Designing a nanobody against a Treponema PIN family toxin

The target is a putative toxin-antitoxin system toxin component of the PIN family, from an unclassified Treponema.

Target sequence: MPSLNRDPTNRRSKVSYTRPGVLVVIDTNIVVSSLLFRGRASFAHRLWVEGQFDLAFSDAVLDEYRQVLGYPKFGRSGSDVEYLVSQELTPFGRTFKTRLPVGAWIPEDPDDDKFIALALAAKSDFLVSGGAHILDRRHELPCSVRSLAEFLELFELSGSFG

Starting nanobody, numbered sequentially along the chain: EVQLQASGGGFVQPGGSLRLSCAASGATSSKYDVGWFRQAPGKEREFVSAIINSERGFHYYADSVKGRFTISRDNSKNTVYLQMNSLRAEDTATYYCAWALSIFTSPEEGYWGQGTQVTVSS

All structures and binding outcomes here are computed predictions, not measurements.

The first candidate swaps the nanobody's His59 to Pro. This CDR2 histidine hydrogen bonds with the target's Ser160, backbone to backbone. Predicted affinity falls sharply, and no reliable complex emerges. Proline has no amide hydrogen to donate and restricts the chain's shape, so it probably disrupts that pairing. The starting design remains the incumbent.

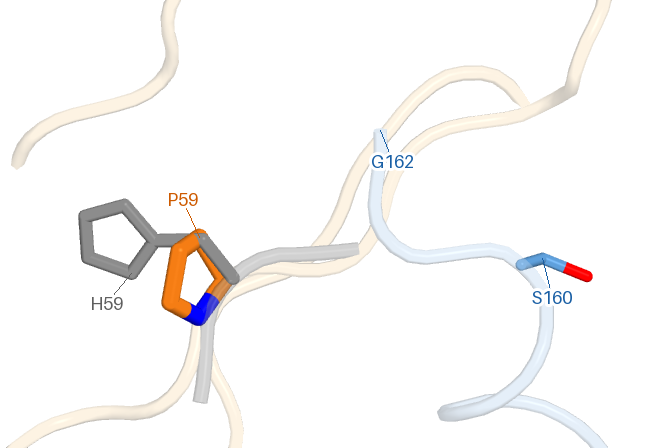
His59 to Pro near target Ser160 and Gly162, with the old side chain gray, the new one orange and target residues blue. The close-ups each come from a single predicted structure, whose polar contacts are dashed; the text goes by what most predictions agree on, which may be fewer bonds.

Next come Arg56 to Tyr in CDR2 and Phe104 to Gln in CDR3. The arginine forms a salt bridge with the target's Asp125 and hydrogen bonds to Gly21's backbone, while the phenylalanine rests on Leu154 and Leu157. The candidate ranks far lower, with no dependable pose. A polar glutamine may suit those leucines poorly, but the lost salt bridge could also matter.

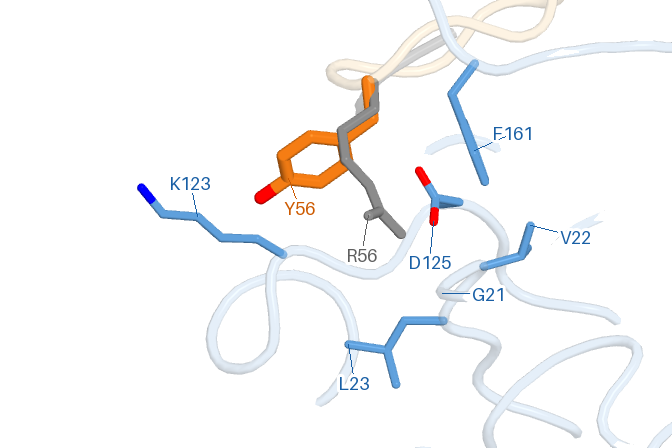
Arg56 to Tyr, laid onto the earlier pose, near target Gly21, Lys123 and Asp125.

Another pair is Asn53 to Asp and Ser102 to Phe. The backbone of Asn53, in CDR2, hydrogen bonds to the target's Ser144 and Arg146, and Ser102, in CDR3, lies against Glu150. This is a much poorer predicted binder that cannot be placed with confidence. The added charge or the bulky ring could be responsible.

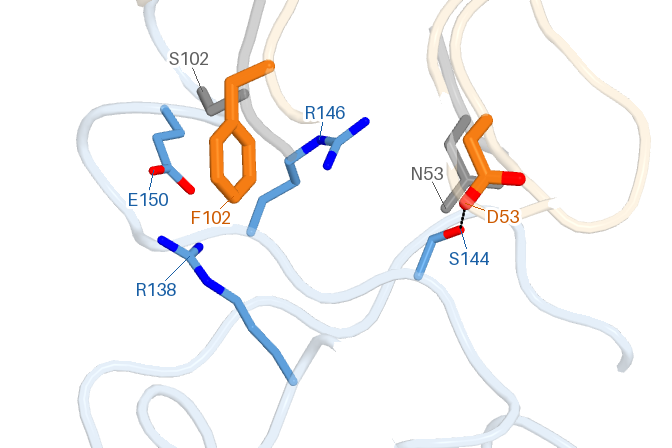
Asn53 to Asp and Ser102 to Phe, with target Ser144, Arg146 and Glu150.

Thr105 to Pro alters a CDR3 residue that touches the target's Glu150 and hydrogen bonds to Glu153. Predicted affinity rises, making this the new incumbent. Proline gives up the hydrogen bond but sits against both glutamates, and the nanobody's Ser102 gains a bond to the target's Arg146. The ring plausibly steadies the loop in a shape that fits.

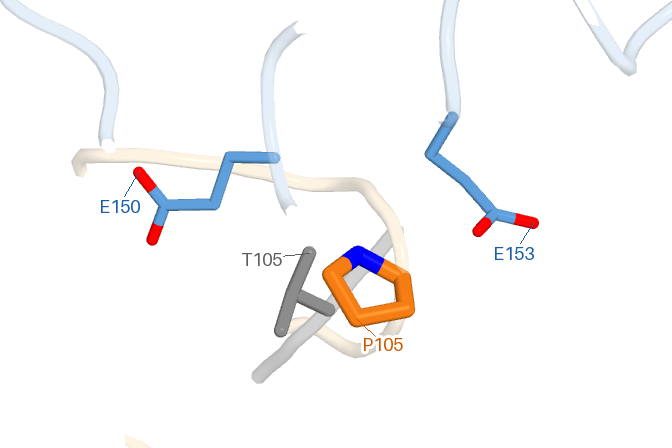
Thr105 to Pro beside target Glu150 and Glu153.

With Pro105 in place, a candidate combines Asn53 to Asp, Ser54 to Asn, Arg56 to Lys and Phe58 to Ala, all in CDR2. Asn53 and Arg56 make the bonds already described. Ser54 touches the target's Asp125 and Phe126, and Phe58 covers those along with Val22 and Phe161. It ranks lower. Asn54 and Lys56 preserve their predecessors' contacts, but Ala58 reaches only Phe161, and both Asp53 and Ser102 lack the bond to Arg146. Uncovering the greasy patch is a likely cost, though no swap is isolated.

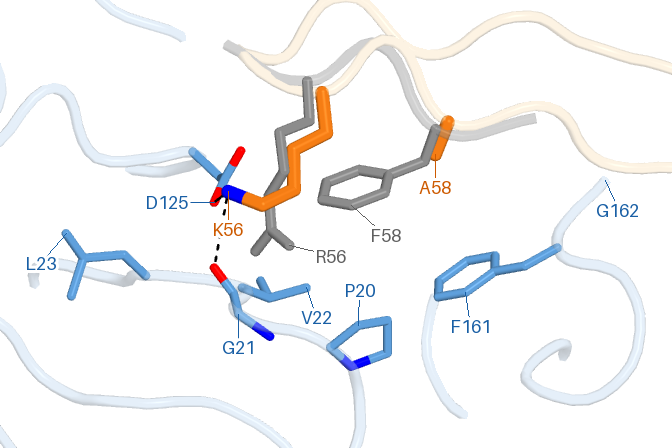
Arg56 to Lys and Phe58 to Ala, with target Gly21, Val22, Asp125 and Phe161.

The next candidate carries Glu55 to Pro in CDR2, plus Leu101 to Glu, Ser102 to Asp and Phe104 to Ile in CDR3. Glu55 touches the target's Lys123, and Leu101 leans on Arg138 and His139 while its backbone bonds to Arg146. Ser102 meets Arg146 and Glu150, and Phe104 covers Leu154 and Leu157. Predicted affinity drops steeply, leaving no trustworthy pose. One possibility is repulsion between the new acids and the target's Glu150 and Glu153.

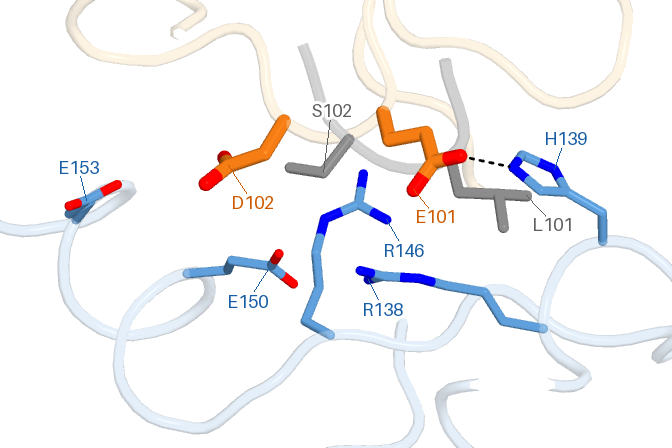
Leu101 to Glu and Ser102 to Asp, with target Arg138, His139, Arg146, Glu150 and Glu153.

Asp33 to Asn, Ser54 to Leu, Arg56 to Phe and Ser102 to Gly arrive together. Asp33, in CDR1, forms a salt bridge with the target's Arg146, to which Ser102 also bonds, while Ser54 and Arg56 engage Asp125. The result is a far poorer predicted binder with no convincing placement. Removing the charged partners of both Arg146 and Asp125 may be too much at once.

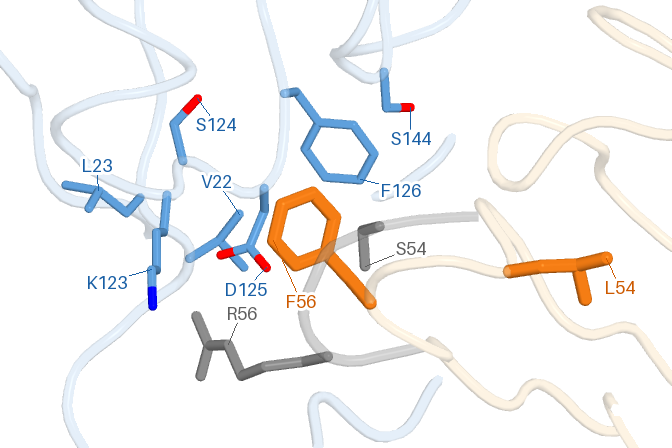
Arg56 to Phe and Ser54 to Leu, laid onto the earlier pose, near target Lys123, Asp125 and Phe126.

Then come Ile52 to His, Glu55 to Gln, Phe58 to Ile and Leu101 to Tyr. Ile52, in CDR2, nestles against the target's Phe126 and Leu154. The others contact Lys123, the patch around Phe161, and Arg138 and His139, respectively. This candidate ranks much lower, and its pose is unresolved. A polar histidine on a hydrophobic surface is one suspect among several.

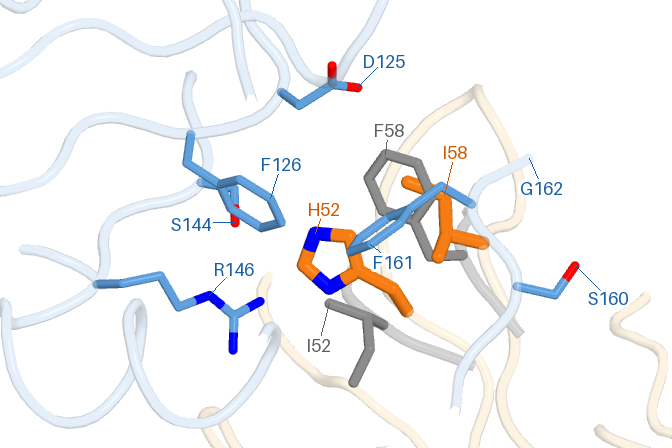
Phe58 to Ile and Ile52 to His, laid onto the earlier pose, near target Asp125, Phe126 and Phe161.

Glu55 to Gln is now tried alone, neutralizing the residue beside the target's Lys123. Predicted affinity is essentially unchanged, and the incumbent stays. Glutamine touches Lys123 and Asp125, while the nanobody's Arg56 loses its backbone bond to Asp125. The negative charge at position 55 seems dispensable.

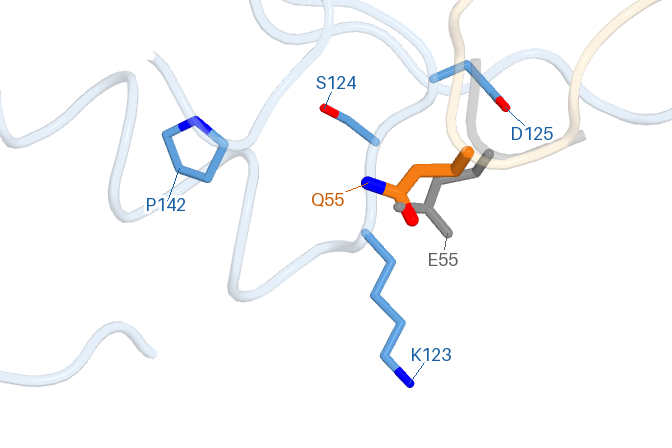
Glu55 to Gln among target Lys123, Ser124, Asp125 and Pro142.

The following candidate pairs Glu55 to Gln with Ser102 to Pro, changing the Lys123 contact and the serine that bonds to the target's Arg146. It ranks lower. Gln55 still touches Lys123 and Pro102 rests on Glu150, but the serine's bond is gone, as are the backbone bonds from Leu101 to Arg146 and Arg56 to Asp125. Since the glutamine alone is neutral, suspicion falls on the proline.

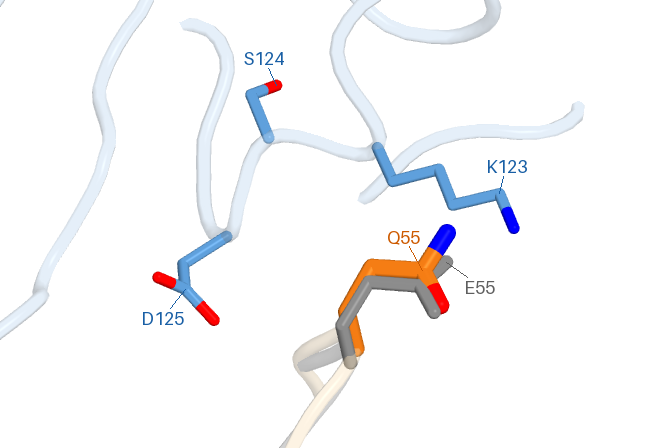
Glu55 to Gln with target Lys123, Ser124 and Asp125.

Ser102 to Pro by itself replaces the same serine, next to the target's Arg146 and Glu150. Predicted affinity falls. The pose shifts, and although proline keeps the Glu150 contact, neither it nor Leu101 bonds to Arg146. In this setting, the lost bonds probably outweigh any benefit of a stiffer loop.

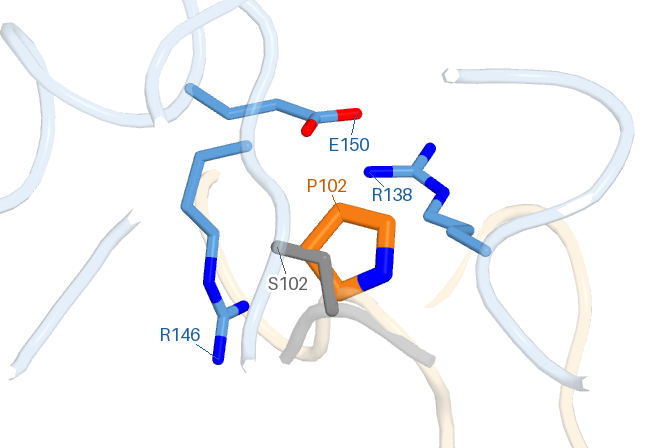
Ser102 to Pro, with the old binder laid onto the new pose, near target Arg138, Arg146 and Glu150.

Glu55 to Gln and Ser102 to Pro return alongside Phe58 to Leu and Phe104 to Ile. The phenylalanines occupy the target's hydrophobic patches, the first around Val22, Phe126 and Phe161, the second at Leu154 and Leu157. This is a better predicted binder, and it becomes the incumbent with all four swaps.

Leu58 keeps the old ring's contacts, Ile104 settles on Glu153 and Leu154, Pro102 stays on Glu150, and Gln55 only grazes the target. The backbone bonds from Arg56 and Leu101 are lost again, but the nanobody's His59 now pairs with the target's Gly162, and Tyr60 gains a bond to Gly159's backbone. Because Gln55 and Pro102 together rank lower, Leu58, Ile104 or both apparently make the difference, perhaps by letting the nanobody sit closer to the target's C-terminal strand.

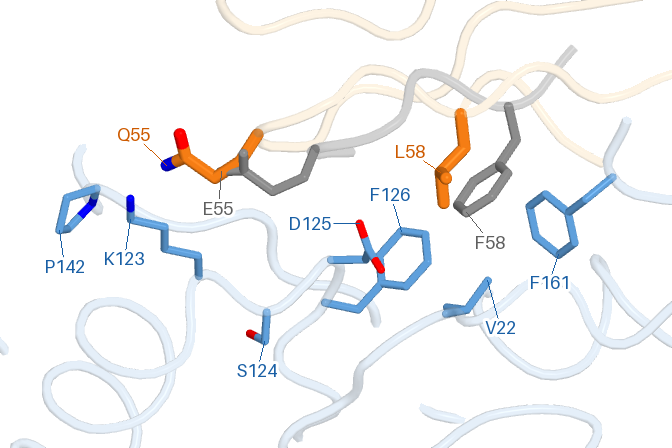
Phe58 to Leu and Glu55 to Gln, with target Val22, Ser124, Phe126, Pro142 and Phe161.

From this incumbent, a candidate swaps Ile52 to Trp and His59 to Met. Ile52 touches the target's Phe126, and His59 pairs with Gly162 through its backbone. Predicted affinity falls a long way. Met59 keeps the pairing and Trp52 reaches both Phe126 and Leu154, yet the nanobody's Lys31 loses its bond to the target's Leu141, and Tyr60 no longer packs against Leu154. The large indole may push its neighbors out of position, though the methionine cannot be cleared.

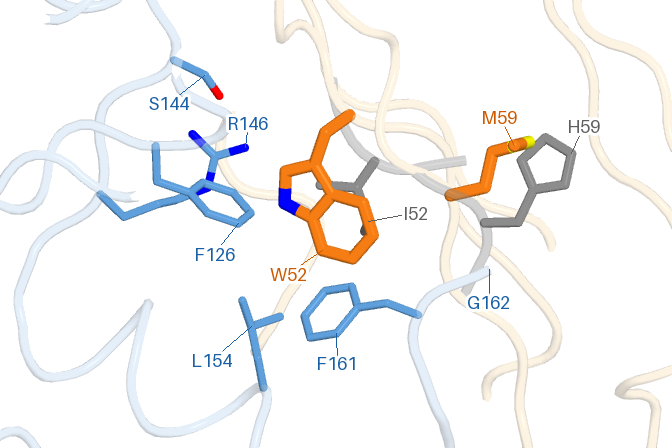
Ile52 to Trp and His59 to Met, with target Phe126, Leu154, Phe161 and Gly162.

Ser54 to Arg and Arg56 to Val change two residues that contact the target's Asp125, the latter through a salt bridge. The candidate ranks far lower. Arg54 bonds to the backbone of the target's Leu141, Val56 touches Lys123, and the nanobody's Lys31, Phe47 and Leu58 lose their holds on Leu141, Leu157 and Val22. The long new arginine may displace Lys31 and unsettle the wider fit.

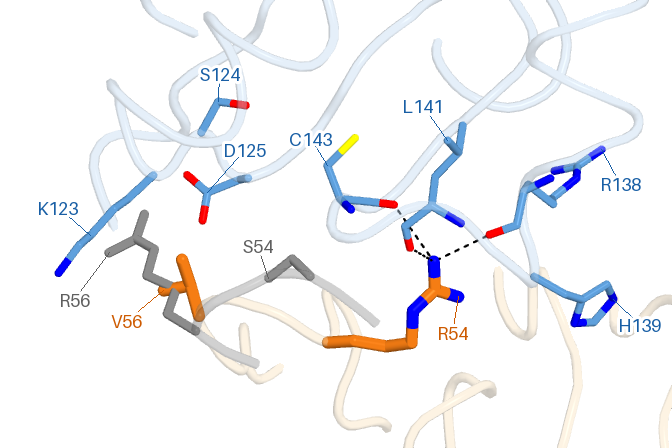
Ser54 to Arg and Arg56 to Val, with the old binder laid onto the new pose, near target Lys123, Asp125 and Leu141.

Next are Asn53 to Tyr and Arg56 to Tyr. Asn53 now bonds only to the target's Ser144, while Arg56 holds Asp125 and Gly21. Predicted affinity rises, and both tyrosines pass into the new incumbent. Tyr53 lies against Cys143 and Ser144, with backbone bonds to Ser144 and Arg146, and the nanobody's Lys31 gains a bond to the backbone of the target's His139. Tyr56 merely brushes Lys123, so the Asp125 salt bridge is expendable here. The contacts point toward Tyr53, but it is not tested alone.

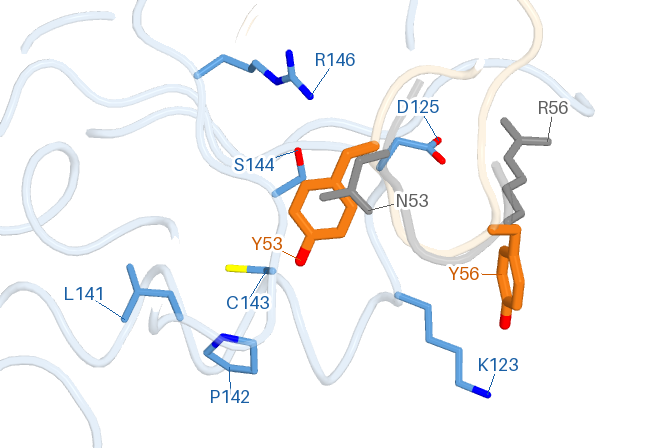
Asn53 to Tyr and Arg56 to Tyr, with target Lys123, Cys143, Ser144 and Arg146.

Leu58 to Lys puts a charge where leucine covers the target's Val22, Asp125, Phe126 and Phe161. The candidate is a much poorer predicted binder, without a credible pose. Despite the nearby aspartate, the patch is mostly hydrophobic, and burying a lysine there is probably costly.

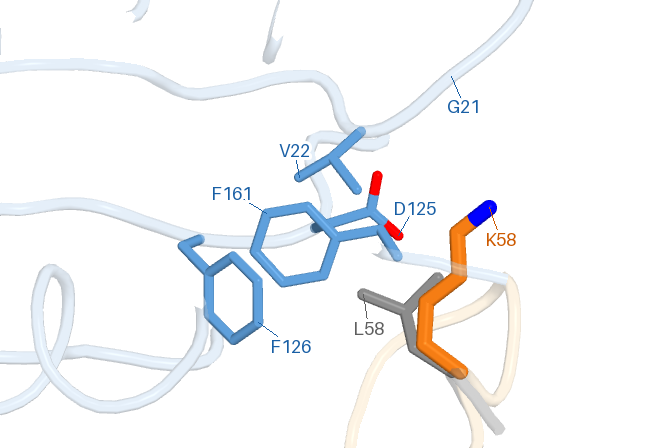
Leu58 to Lys among target Val22, Asp125, Phe126 and Phe161.

Asp33 to Tyr replaces the salt bridge partner of the target's Arg146. Predicted affinity plunges, and no reliable complex forms. Tyrosine lacks the complementary charge and may also be too bulky for the site.

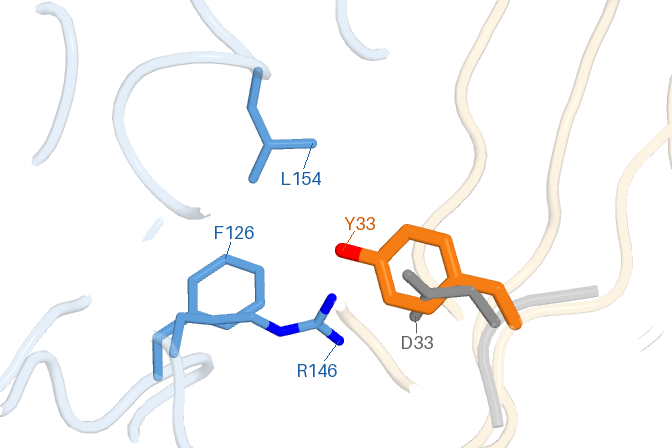
Asp33 to Tyr, laid onto the earlier pose, near target Phe126, Arg146 and Leu154.

The best design overall carries Tyr53, Gln55, Tyr56, Leu58, Pro102, Ile104 and Pro105. It ranks far higher than the start, and its interface is predicted with confidence.

Final sequence: EVQLQASGGGFVQPGGSLRLSCAASGATSSKYDVGWFRQAPGKEREFVSAIIYSQYGLHYYADSVKGRFTISRDNSKNTVYLQMNSLRAEDTATYYCAWALPIIPSPEEGYWGQGTQVTVSS

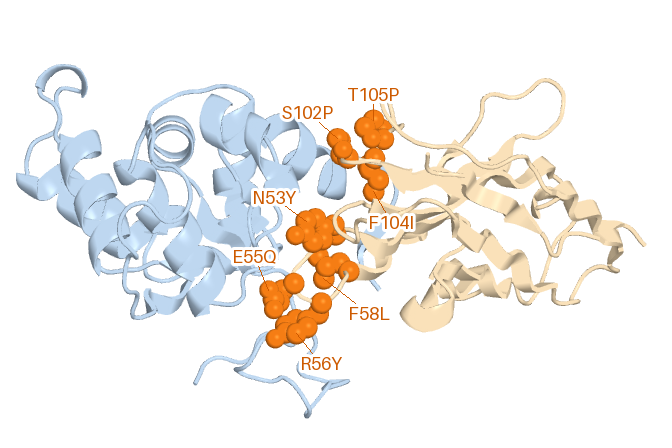
The final complex, with the target pale blue, the nanobody pale orange and side chains that differ from the start as orange spheres.

The predictions favor a binder with an acid at position 33 to meet the target's Arg146, and with hydrophobic side chains of moderate size: Ile52 on Phe126 and Leu154, Leu58 on Val22, Phe126 and Phe161, and Leu101 against Arg138 and His139. They also favor backbone pairing with the target's C-terminal stretch, Ser158 to Gly162, through the nanobody's His59 and framework residues Tyr61 and Asp63, supported by the side chains of Tyr60 and Lys66.

Around that core, Lys31 bonds to the target's backbone at His139 and Leu141, and an aromatic residue at 53 fits along Cys143 and Ser144. In CDR3, proline at 105 and a hydrophobic residue at 104 suit the surface around Glu153 and Leu157. Position 55 needs no charge, while Tyr56 and Pro102 depend on their surroundings, since each also appears in lower-ranking candidates.

The clearest things to avoid are proline at 59, lysine at 58 and tyrosine at 33. Evidence from combined swaps also cautions against large rings at 52, aspartate at 53, long side chains at 54, alanine at 58 and acids at 101 and 102.